The binder covers a patch of a secreted bacterial protein made mostly of strands, with loops and short helices at its edges. Tyrosines and aliphatic side chains lie here among exposed charges of both signs.

Target sequence: MTFVTAIATLLLSQSLTNNEYATIQGELIYPSDYTPAQKVCAEDIFTKKEYCMETRQEQRSYQLQLPPKTYFVFALACSESYEKDIVCQDEYLEKRAYYTDHVICGFTAECGQITTGTPIPVKVEPGANILKIDPQNWYSK

Starting binder, an 82-residue minibinder: MKSLEELIEDLEDDIKFSAITVWRVDRIKKYVKKKHGINLDDLYKEFVKLKEKQFEKGISEEIEEEMKEVARKIIKIIKENQ

A model of the two together, with the target as the first chain:
């Protein structure tokens, strides 16, 4: 009992301490032959704090490390004709694409009729690694 | 509108989670220049060069730590001038 209790206590204590982070990952599919530079953010749905990363042109995936909370995930794309620097300036980040029910269903006519394009809350637990959170809804209103 | 204290807390969080962006550094740079006359242009340029290096060479612990150190210097300068 003491040995098992001590191990469980140490592992639980280390797990809670070592698992202050969670990870969200996904793909950056853009409706164009060229994938623009983007800013990918997870926004805490309660505090509105954003955890963001910047992607280069032709980068097709992202990975965010963040505290274990609940987020809306979105991407901002650099203007399509912009061929410039590695990091896109804010004034050229115009359209926002969320991870939505439409993304999960797919971009078919049937899915367009049954989905609302509503951003999906992504709850992440300590130490979680959530995949396929694809902020690809570029044409929602 | 965010206060300087809130902007610093956001940057400290970004350091903790390896999520520092050029956008965040630029916003802090502009704020402290306007409100406090603090010039962070050289540190901003250093951060941008590190981000460009990361895009060219890929993510590494060395480059991430260099970017965090720039952010820590920014925080130190701001706190020393309050």
């Amino acid at each position: 009992m003491t040995f098992v209790t001590a191990i469980a206590t140490l592992l639980l204590s280390q797990s809670l301490t070592n698992n202050e982070y969670a990870t969200i990952q996904g793909e950056l599919i853009y409706p164009s032959d060229y994938t623009p530079a983007q800013k990918v953010c997870a926004e805490d749905i309660f505090t509105k704090k954003e955890y963001c990363m910047e992607t280069r042109q032709e980068q097709r995936s992202y990975q965010l490390q963040l505290p274990p909370k609940t987020y809306f995930v979105f991407a901002l794309a650099c203007s399509e004709s912009y061929e410039k620097d590695i990091v896109c300036q804010d004034e050229y980040l115009e359209k926002r694409a969320y991870y939505t029910d439409h993304v999960i269903c797919g971009f078919t006519a049937e899915c367009g009729q049954i989905t609302t394009g509503t951003p999906i809350p992504v709850k992440v637990e300590p130490g979680a690694n959530i995949l396929k959170i694809d902020p690809q809804n570029w044409y929602s209103k | 509108m965010k206060s300087l204290e809130e902007l610093i807390e956001d940057l400290e969080d970004d350091i903790k989670f390896s999520a520092i962006t050029v956008w965040r550094v630029d916003r802090i740079k502009k704020y402290v220049k306007k409100k406090h006359g603090i010039n962070l242009d050289d540190l901003y340029k250093e951060f941008v060069k590190l981000k460009e290096k990361q895009f060219e060479k890929g993510i590494s612990e060395e480059i991430e730590e260099e970017m965090k150190e720039v952010a820590r210097k920014i925080i130190k300068i701001i706190k020393e001038n309050q």

The target strand from Lys49 to Thr55 runs through the site. The binder's first helix lies at one end, by target Tyr21, Tyr51 and Pro67, while its second and third helices reach target Glu54, Ile86, Val87 and Asp90. All structures and binding effects described here are computed predictions, and none has been measured. Each mutant is made from the template, the best design so far, and compared with it.

## Mutant 1: F17R

Binder Phe17, on the first helix, rests against target Tyr21, Tyr51, Gln65, Leu66 and Pro67. With F17R, the design is far inferior by the score. It has no reliable placement on the target, probably because a flexible, charged side chain suits this largely nonpolar pocket poorly.

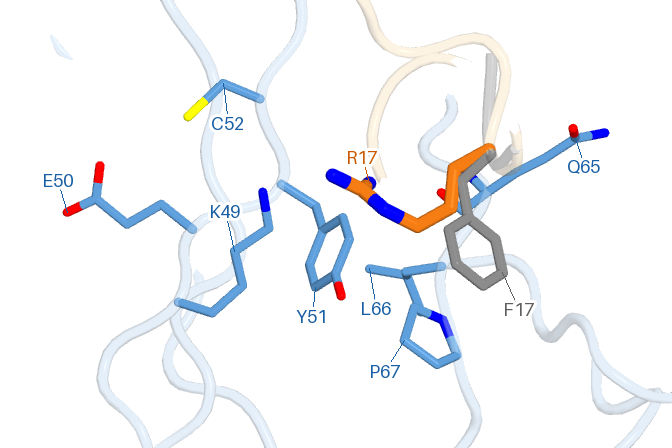
F17R overlaid on the template's pose near target Tyr51, Gln65, Leu66 and Pro67, with the old side chain gray, the new one orange and target residues blue. Throughout, dashed lines are the polar contacts of just the one model drawn; the text follows the consensus of the predictions, so the two can differ.

## Mutant 2: F17E

F17E puts the opposite charge in that pocket between the target's tyrosines and Pro67. This mutant is also far inferior, and its position is uncertain. Burying a carboxylate is costly, and the failure of both charges suggests that the site prefers a nonpolar occupant.

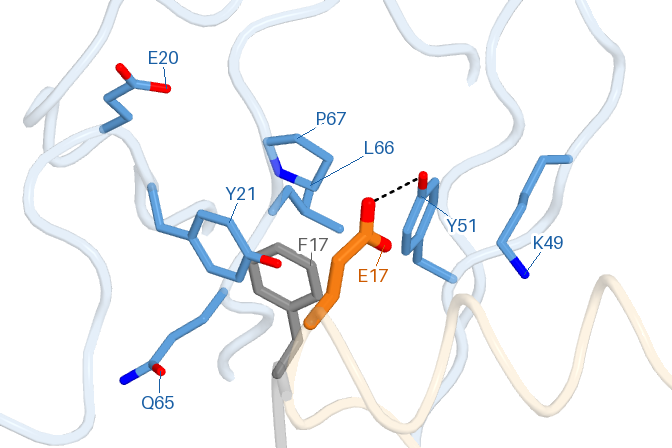
F17E beside target Tyr21, Tyr51, Gln65, Leu66 and Pro67.

## Mutant 3: F55Y

On the third helix, binder Phe55 lies against target Glu54, Thr55, Arg56, Ile86 and Val87. F55Y adds just a hydroxyl, yet the result is markedly inferior by the score. No trustworthy complex emerges; the ring tip may have neither room nor a hydrogen-bond partner for the extra group.

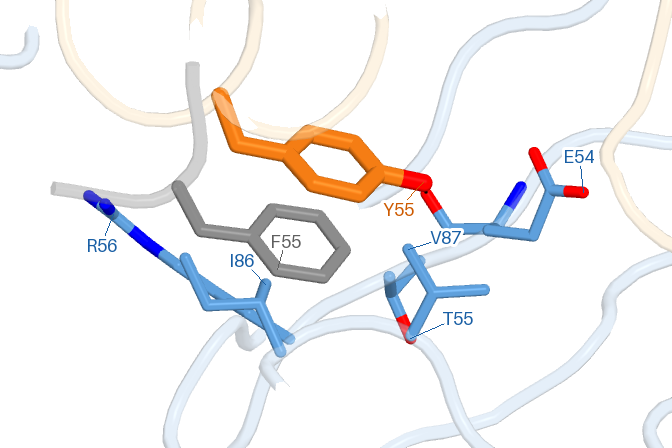
F55Y among target Glu54, Thr55, Arg56, Ile86 and Val87.

## Mutant 4: V22N

Binder Val22, at the start of the second helix, touches target Glu54 and Val87 and hydrogen-bonds to Glu54 through the backbone. The score puts V22N far below the template. Docking becomes uncertain, perhaps because a polar amide cannot replace valine's compact, nonpolar fit against target Val87.

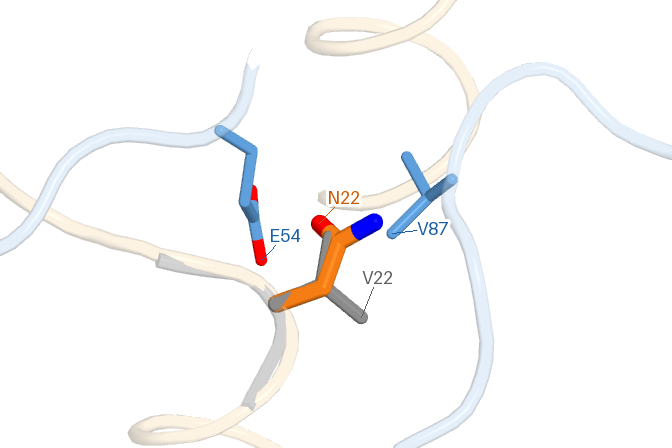
V22N overlaid on the template's pose beside target Glu54 and Val87.

## Mutant 5: F55N

F55N replaces the ring that spans target Glu54 to Arg56, Ile86 and Val87 with a small amide. It proves much inferior, with no dependable pose. Taken with the tyrosine mutant, this suggests that the site wants a sizeable side chain free of polar groups.

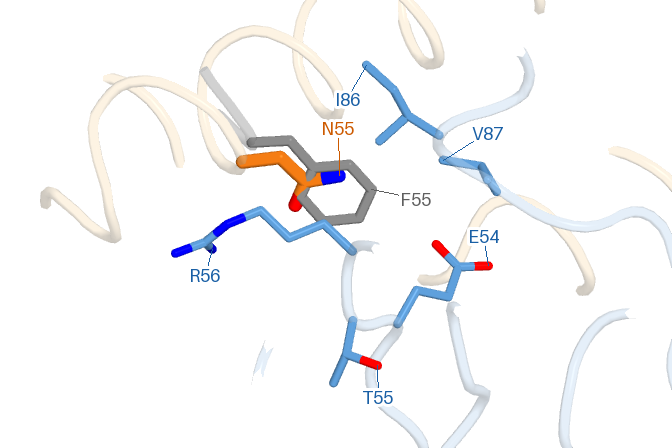
F55N with target Glu54, Thr55, Arg56, Ile86 and Val87.

## Mutant 6: K16S

Binder Lys16, on the first helix, forms a salt bridge with target Glu20. K16S comes out about level by the score, so the template stays. Ser16 makes a backbone hydrogen bond to target Tyr21 instead. Elsewhere, binder Thr21 gains contact with target Met53 and binder Asp13 loses its packing on target Tyr51, among other exchanges. Either the salt bridge matters little or the new contacts offset its loss.

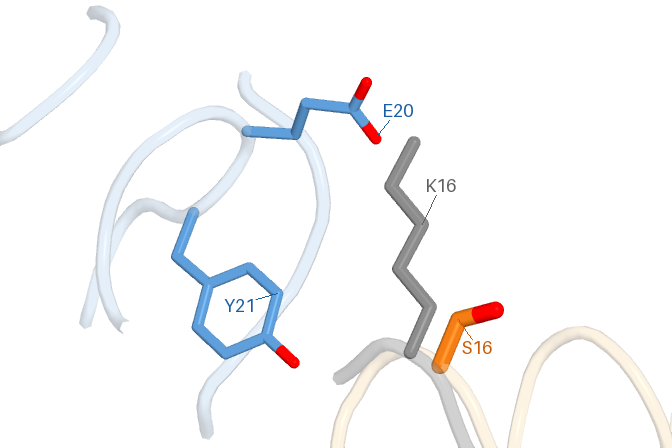
K16S next to target Glu20 and Tyr21.

## Mutant 7: D13H

One helical turn before Phe17, binder Asp13 leans on target Tyr51 and hydrogen-bonds to it. D13H is inferior by a wide margin. The binder cannot be placed with confidence. The bulkier imidazole may disturb that hydrogen bond, and it removes a negative charge near target Lys49.

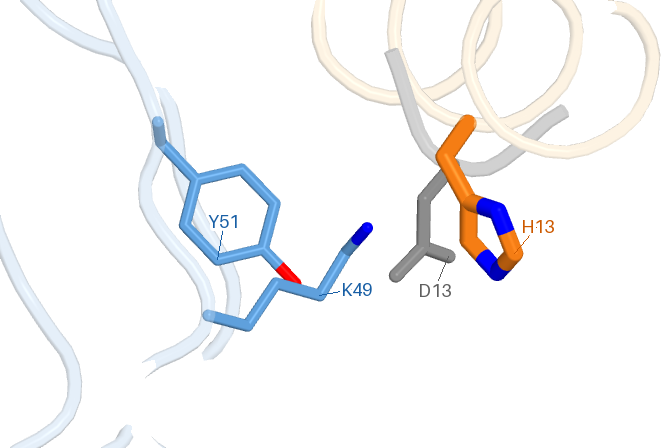
D13H near target Lys49 and Tyr51.

## Mutant 8: F17V

F17V keeps binder position 17 hydrophobic but removes the ring that touches target Tyr21, Tyr51 and Gln65 to Pro67. By the score it is far inferior. The pose is unresolved, and valine is probably too short to span the pocket.

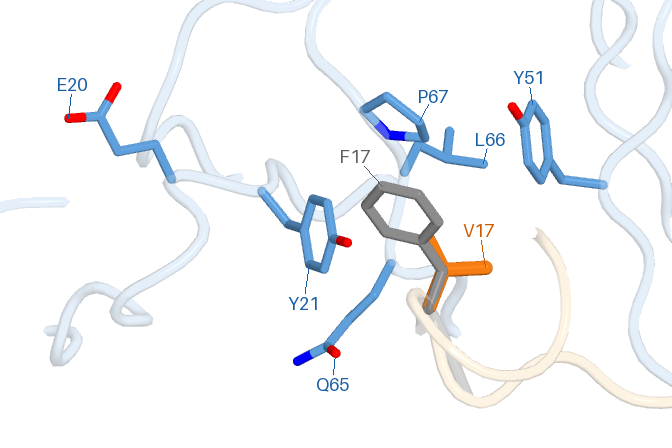
F17V facing target Tyr21, Tyr51, Gln65, Leu66 and Pro67.

## Mutant 9: E52L

Binder Glu52, on the third helix, brushes against target Ile86. E52L turns out greatly inferior, leaving no convincing complex. Leucine would seem a natural neighbour for isoleucine, and the contacts do not explain this result.

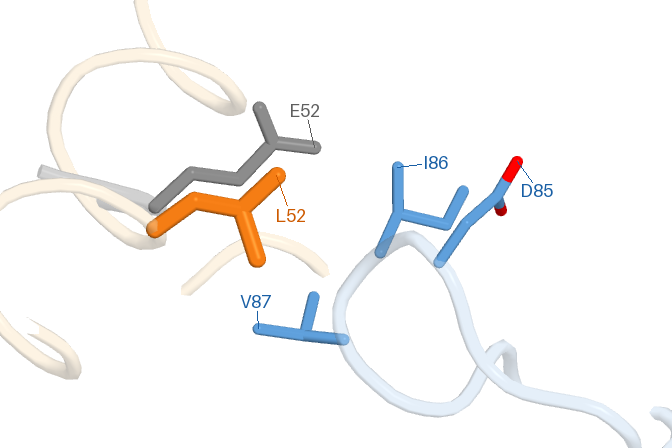
E52L near target Asp85, Ile86 and Val87.

## Mutant 10: F17I

F17I offers one carbon more than valine in place of the ring lying on target Tyr21, Tyr51 and Pro67. The mutant is again far inferior by the score and lacks a credible pose. Hydrophobicity alone appears insufficient, and the reach and flat face of phenylalanine probably count.

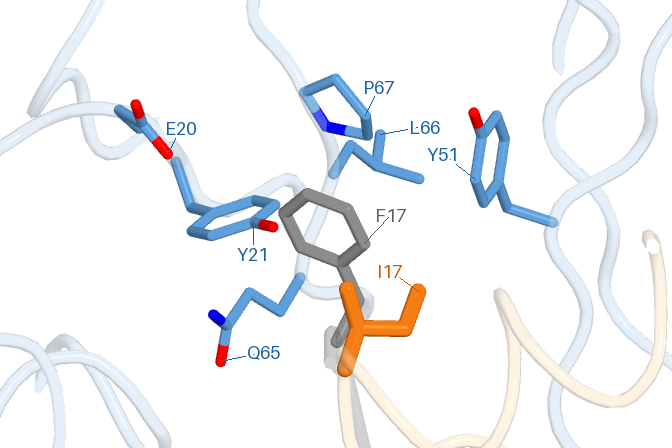
F17I beside target Tyr21, Tyr51, Gln65, Leu66 and Pro67.

## Mutant 11: V22Y

V22Y places a large ring where binder Val22 meets target Glu54 and Val87. It is inferior, though by less than the asparagine mutant. Its placement is likewise doubtful. Tyrosine may retain some nonpolar character while crowding a spot better fitted by valine.

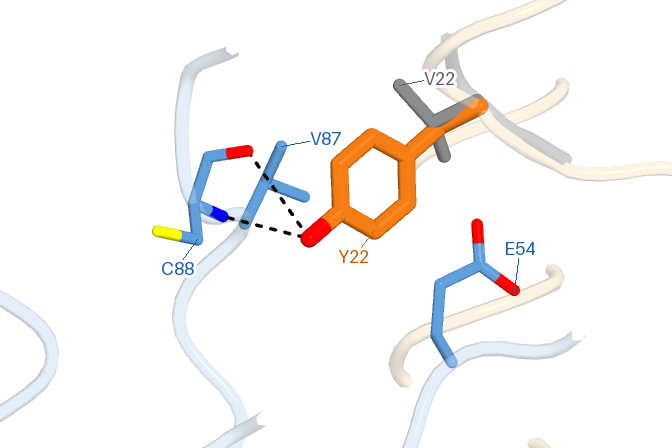
V22Y near target Glu54, Val87 and Cys88.

## Mutant 12: F17K

F17K substitutes a long chain ending in an amine for the ring held by target Tyr21, Tyr51 and Gln65 to Pro67. The score finds it much inferior. No reliable pose results, presumably because lysine lacks the flat surface and brings a charge into the pocket.

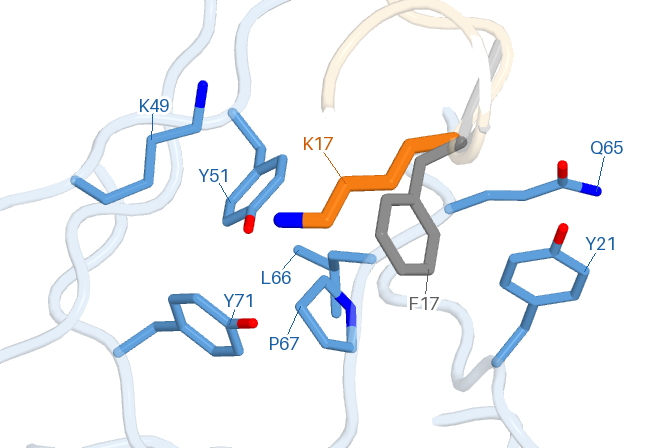
F17K overlaid on the template's pose near target Tyr21, Tyr51, Gln65, Leu66 and Pro67.

## Mutant 13: K51R

Binder Lys51, on the third helix, makes a salt bridge with target Glu54. K51R is superior by the score and becomes the template. Arg51 keeps the salt bridge and also packs against target Glu54 and Val87. The broader guanidinium group probably helps by covering more surface while preserving the charge pair.

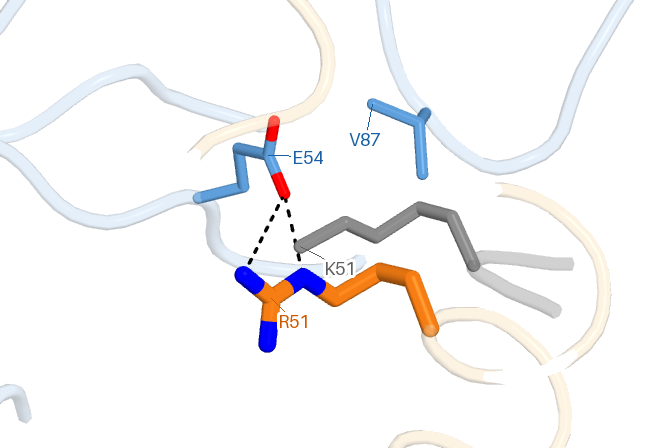
K51R with target Glu54 and Val87.

## Mutant 14: W23S

In the new template, binder Trp23 on the second helix lies against target Lys39 and Asp90 and hydrogen-bonds to Asp90. W23S is superior, and it is carried forward alongside K51R.

Ser23 hydrogen-bonds to both target Lys39 and Asp90 and makes a backbone hydrogen bond to target Glu54. The binder shifts, bringing its Thr21 against target Met53 and giving its Phe55 a backbone hydrogen bond to target Arg56. A small hydroxyl likely suits this charged spot better than an indole and lets the neighbouring residues settle in.

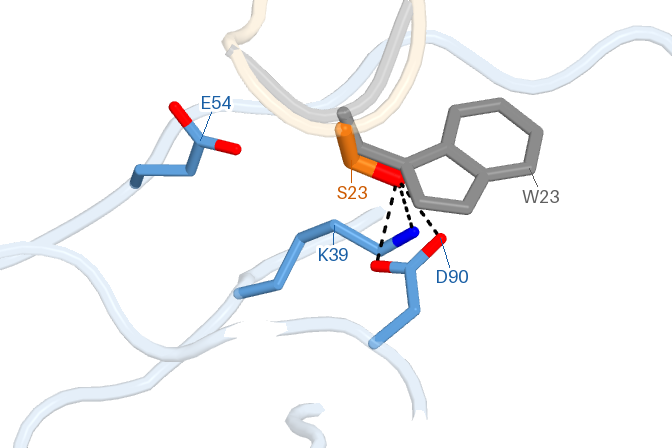
W23S among target Lys39, Glu54 and Asp90.

## Mutant 15: S18Q

Binder Ser18, in the loop after the first helix, has no consistent contact with the target. S18Q is essentially tied with the template by the score and is not kept. Gln18 only grazes target Gln65, while binder Asp13 loses a salt bridge to target Lys49. The longer side chain seems to find little to hold.

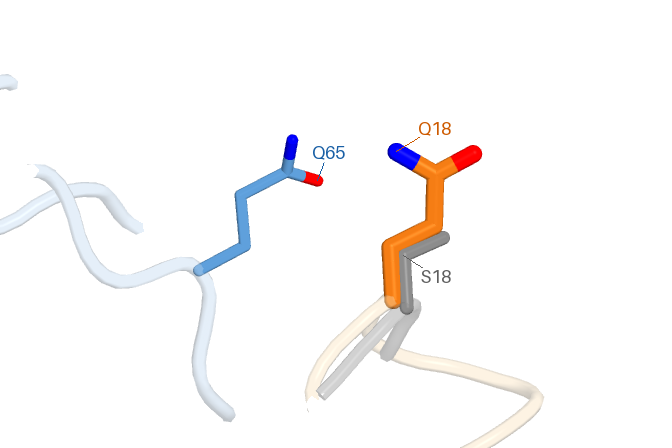
S18Q near target Gln65.

## Mutant 16: F17V

F17V is now made on the K51R/W23S template, where binder Phe17 still touches target Tyr21, Tyr51, Gln65, Leu66 and Pro67. Once more it is far inferior. This time the contacts can be read: Val17 reaches the two tyrosines but loses the other three residues, and binder Asp13 loses both its packing and its hydrogen bond with target Tyr51. The ring apparently fills the pocket and helps seat the neighbouring turn of helix.

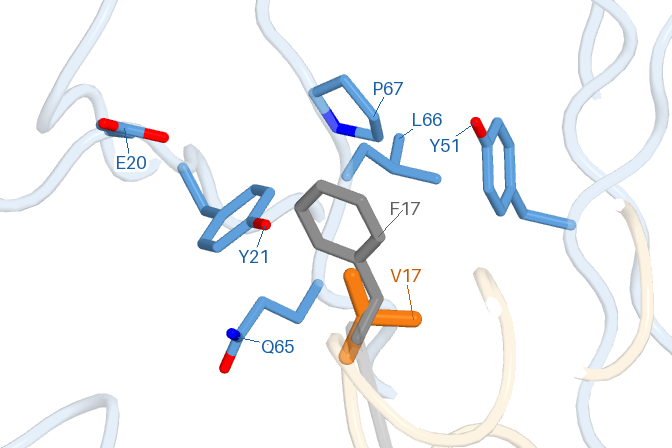
F17V on the K51R/W23S template, with target Tyr21, Tyr51, Gln65, Leu66 and Pro67.

## Mutant 17: D10E

Binder Asp10, on the first helix, holds target Lys49 through a salt bridge and a backbone hydrogen bond. D10E leaves the score about unchanged, and the template stands. Glu10 makes no lasting target contact, and binder Asp14 also loses its salt bridge to Lys49, while binder Lys16 regains one with target Glu20. These charge pairs appear to trade off at little cost.

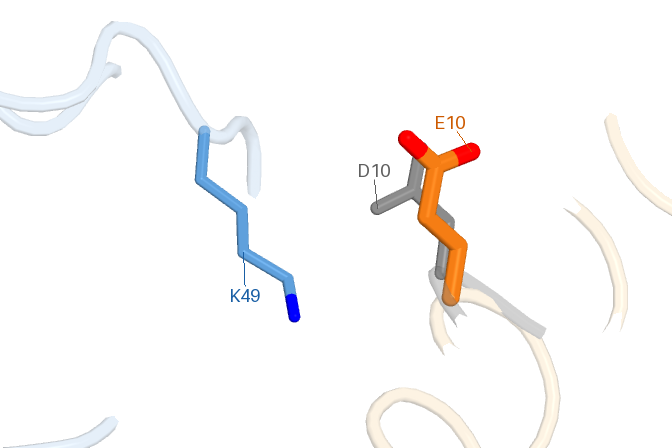
D10E near target Lys49.

## Mutant 18: T21D

Binder Thr21, in the loop before the second helix, sits on target Cys52, Met53 and Glu54. With T21D the design is far inferior by the score. There is no reliable pose; aspartate probably loses threonine's close fit and is repelled by target Glu54.

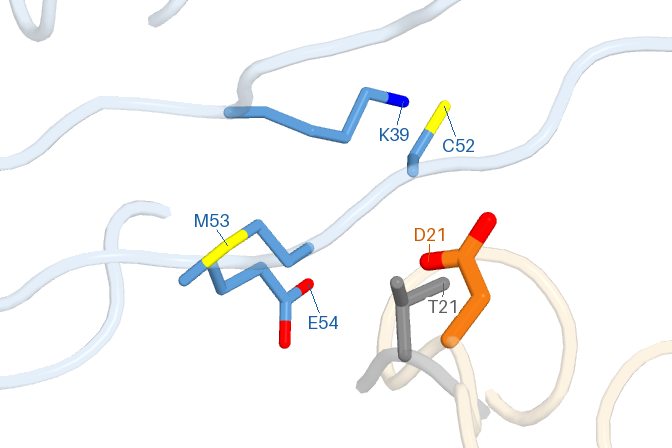
T21D overlaid on the template's pose beside target Lys39, Cys52, Met53 and Glu54.

## What the target wants

The best design overall carries W23S/K51R. It is far superior to the start by the score, and its interface is predicted with confidence.

Final sequence: MKSLEELIEDLEDDIKFSAITVSRVDRIKKYVKKKHGINLDDLYKEFVKLREKQFEKGISEEIEEEMKEVARKIIKIIKENQ

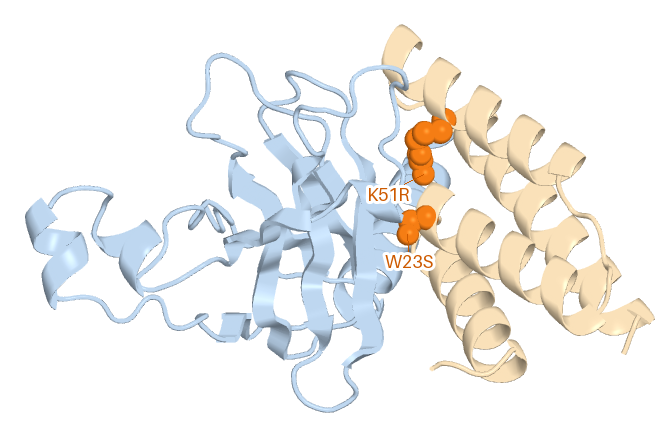
The final complex, with the target pale blue, the binder pale orange and the side chains changed from the start as orange spheres.

The predictions favor two phenylalanine anchors on the binder: Phe17 in the pocket of target Tyr21, Tyr51 and Gln65 to Pro67, and Phe55 against target Glu54 to Arg56, Ile86 and Val87. They argue against charged or branched aliphatic residues at 17, and against tyrosine or asparagine at 55.

Between the anchors, they favor compact binder side chains and backbone hydrogen bonds to target Glu54: Thr21 on the strand, Val22 against target Val87, and Ser23 between target Lys39 and Asp90. An acid at 21, an amide at 22 or a large ring at 22 or 23 is predicted to do worse. Binder position 51 is best served by arginine, which pairs with target Glu54 and covers Val87.

Binder Asp13, against target Lys49 and Tyr51, is worth keeping, as is Glu52, although each was tested with only one replacement. Binder positions 10, 16 and 18 tolerate the changes tried, so the predictions place less weight on those contacts than on the two rings and the close fit between them.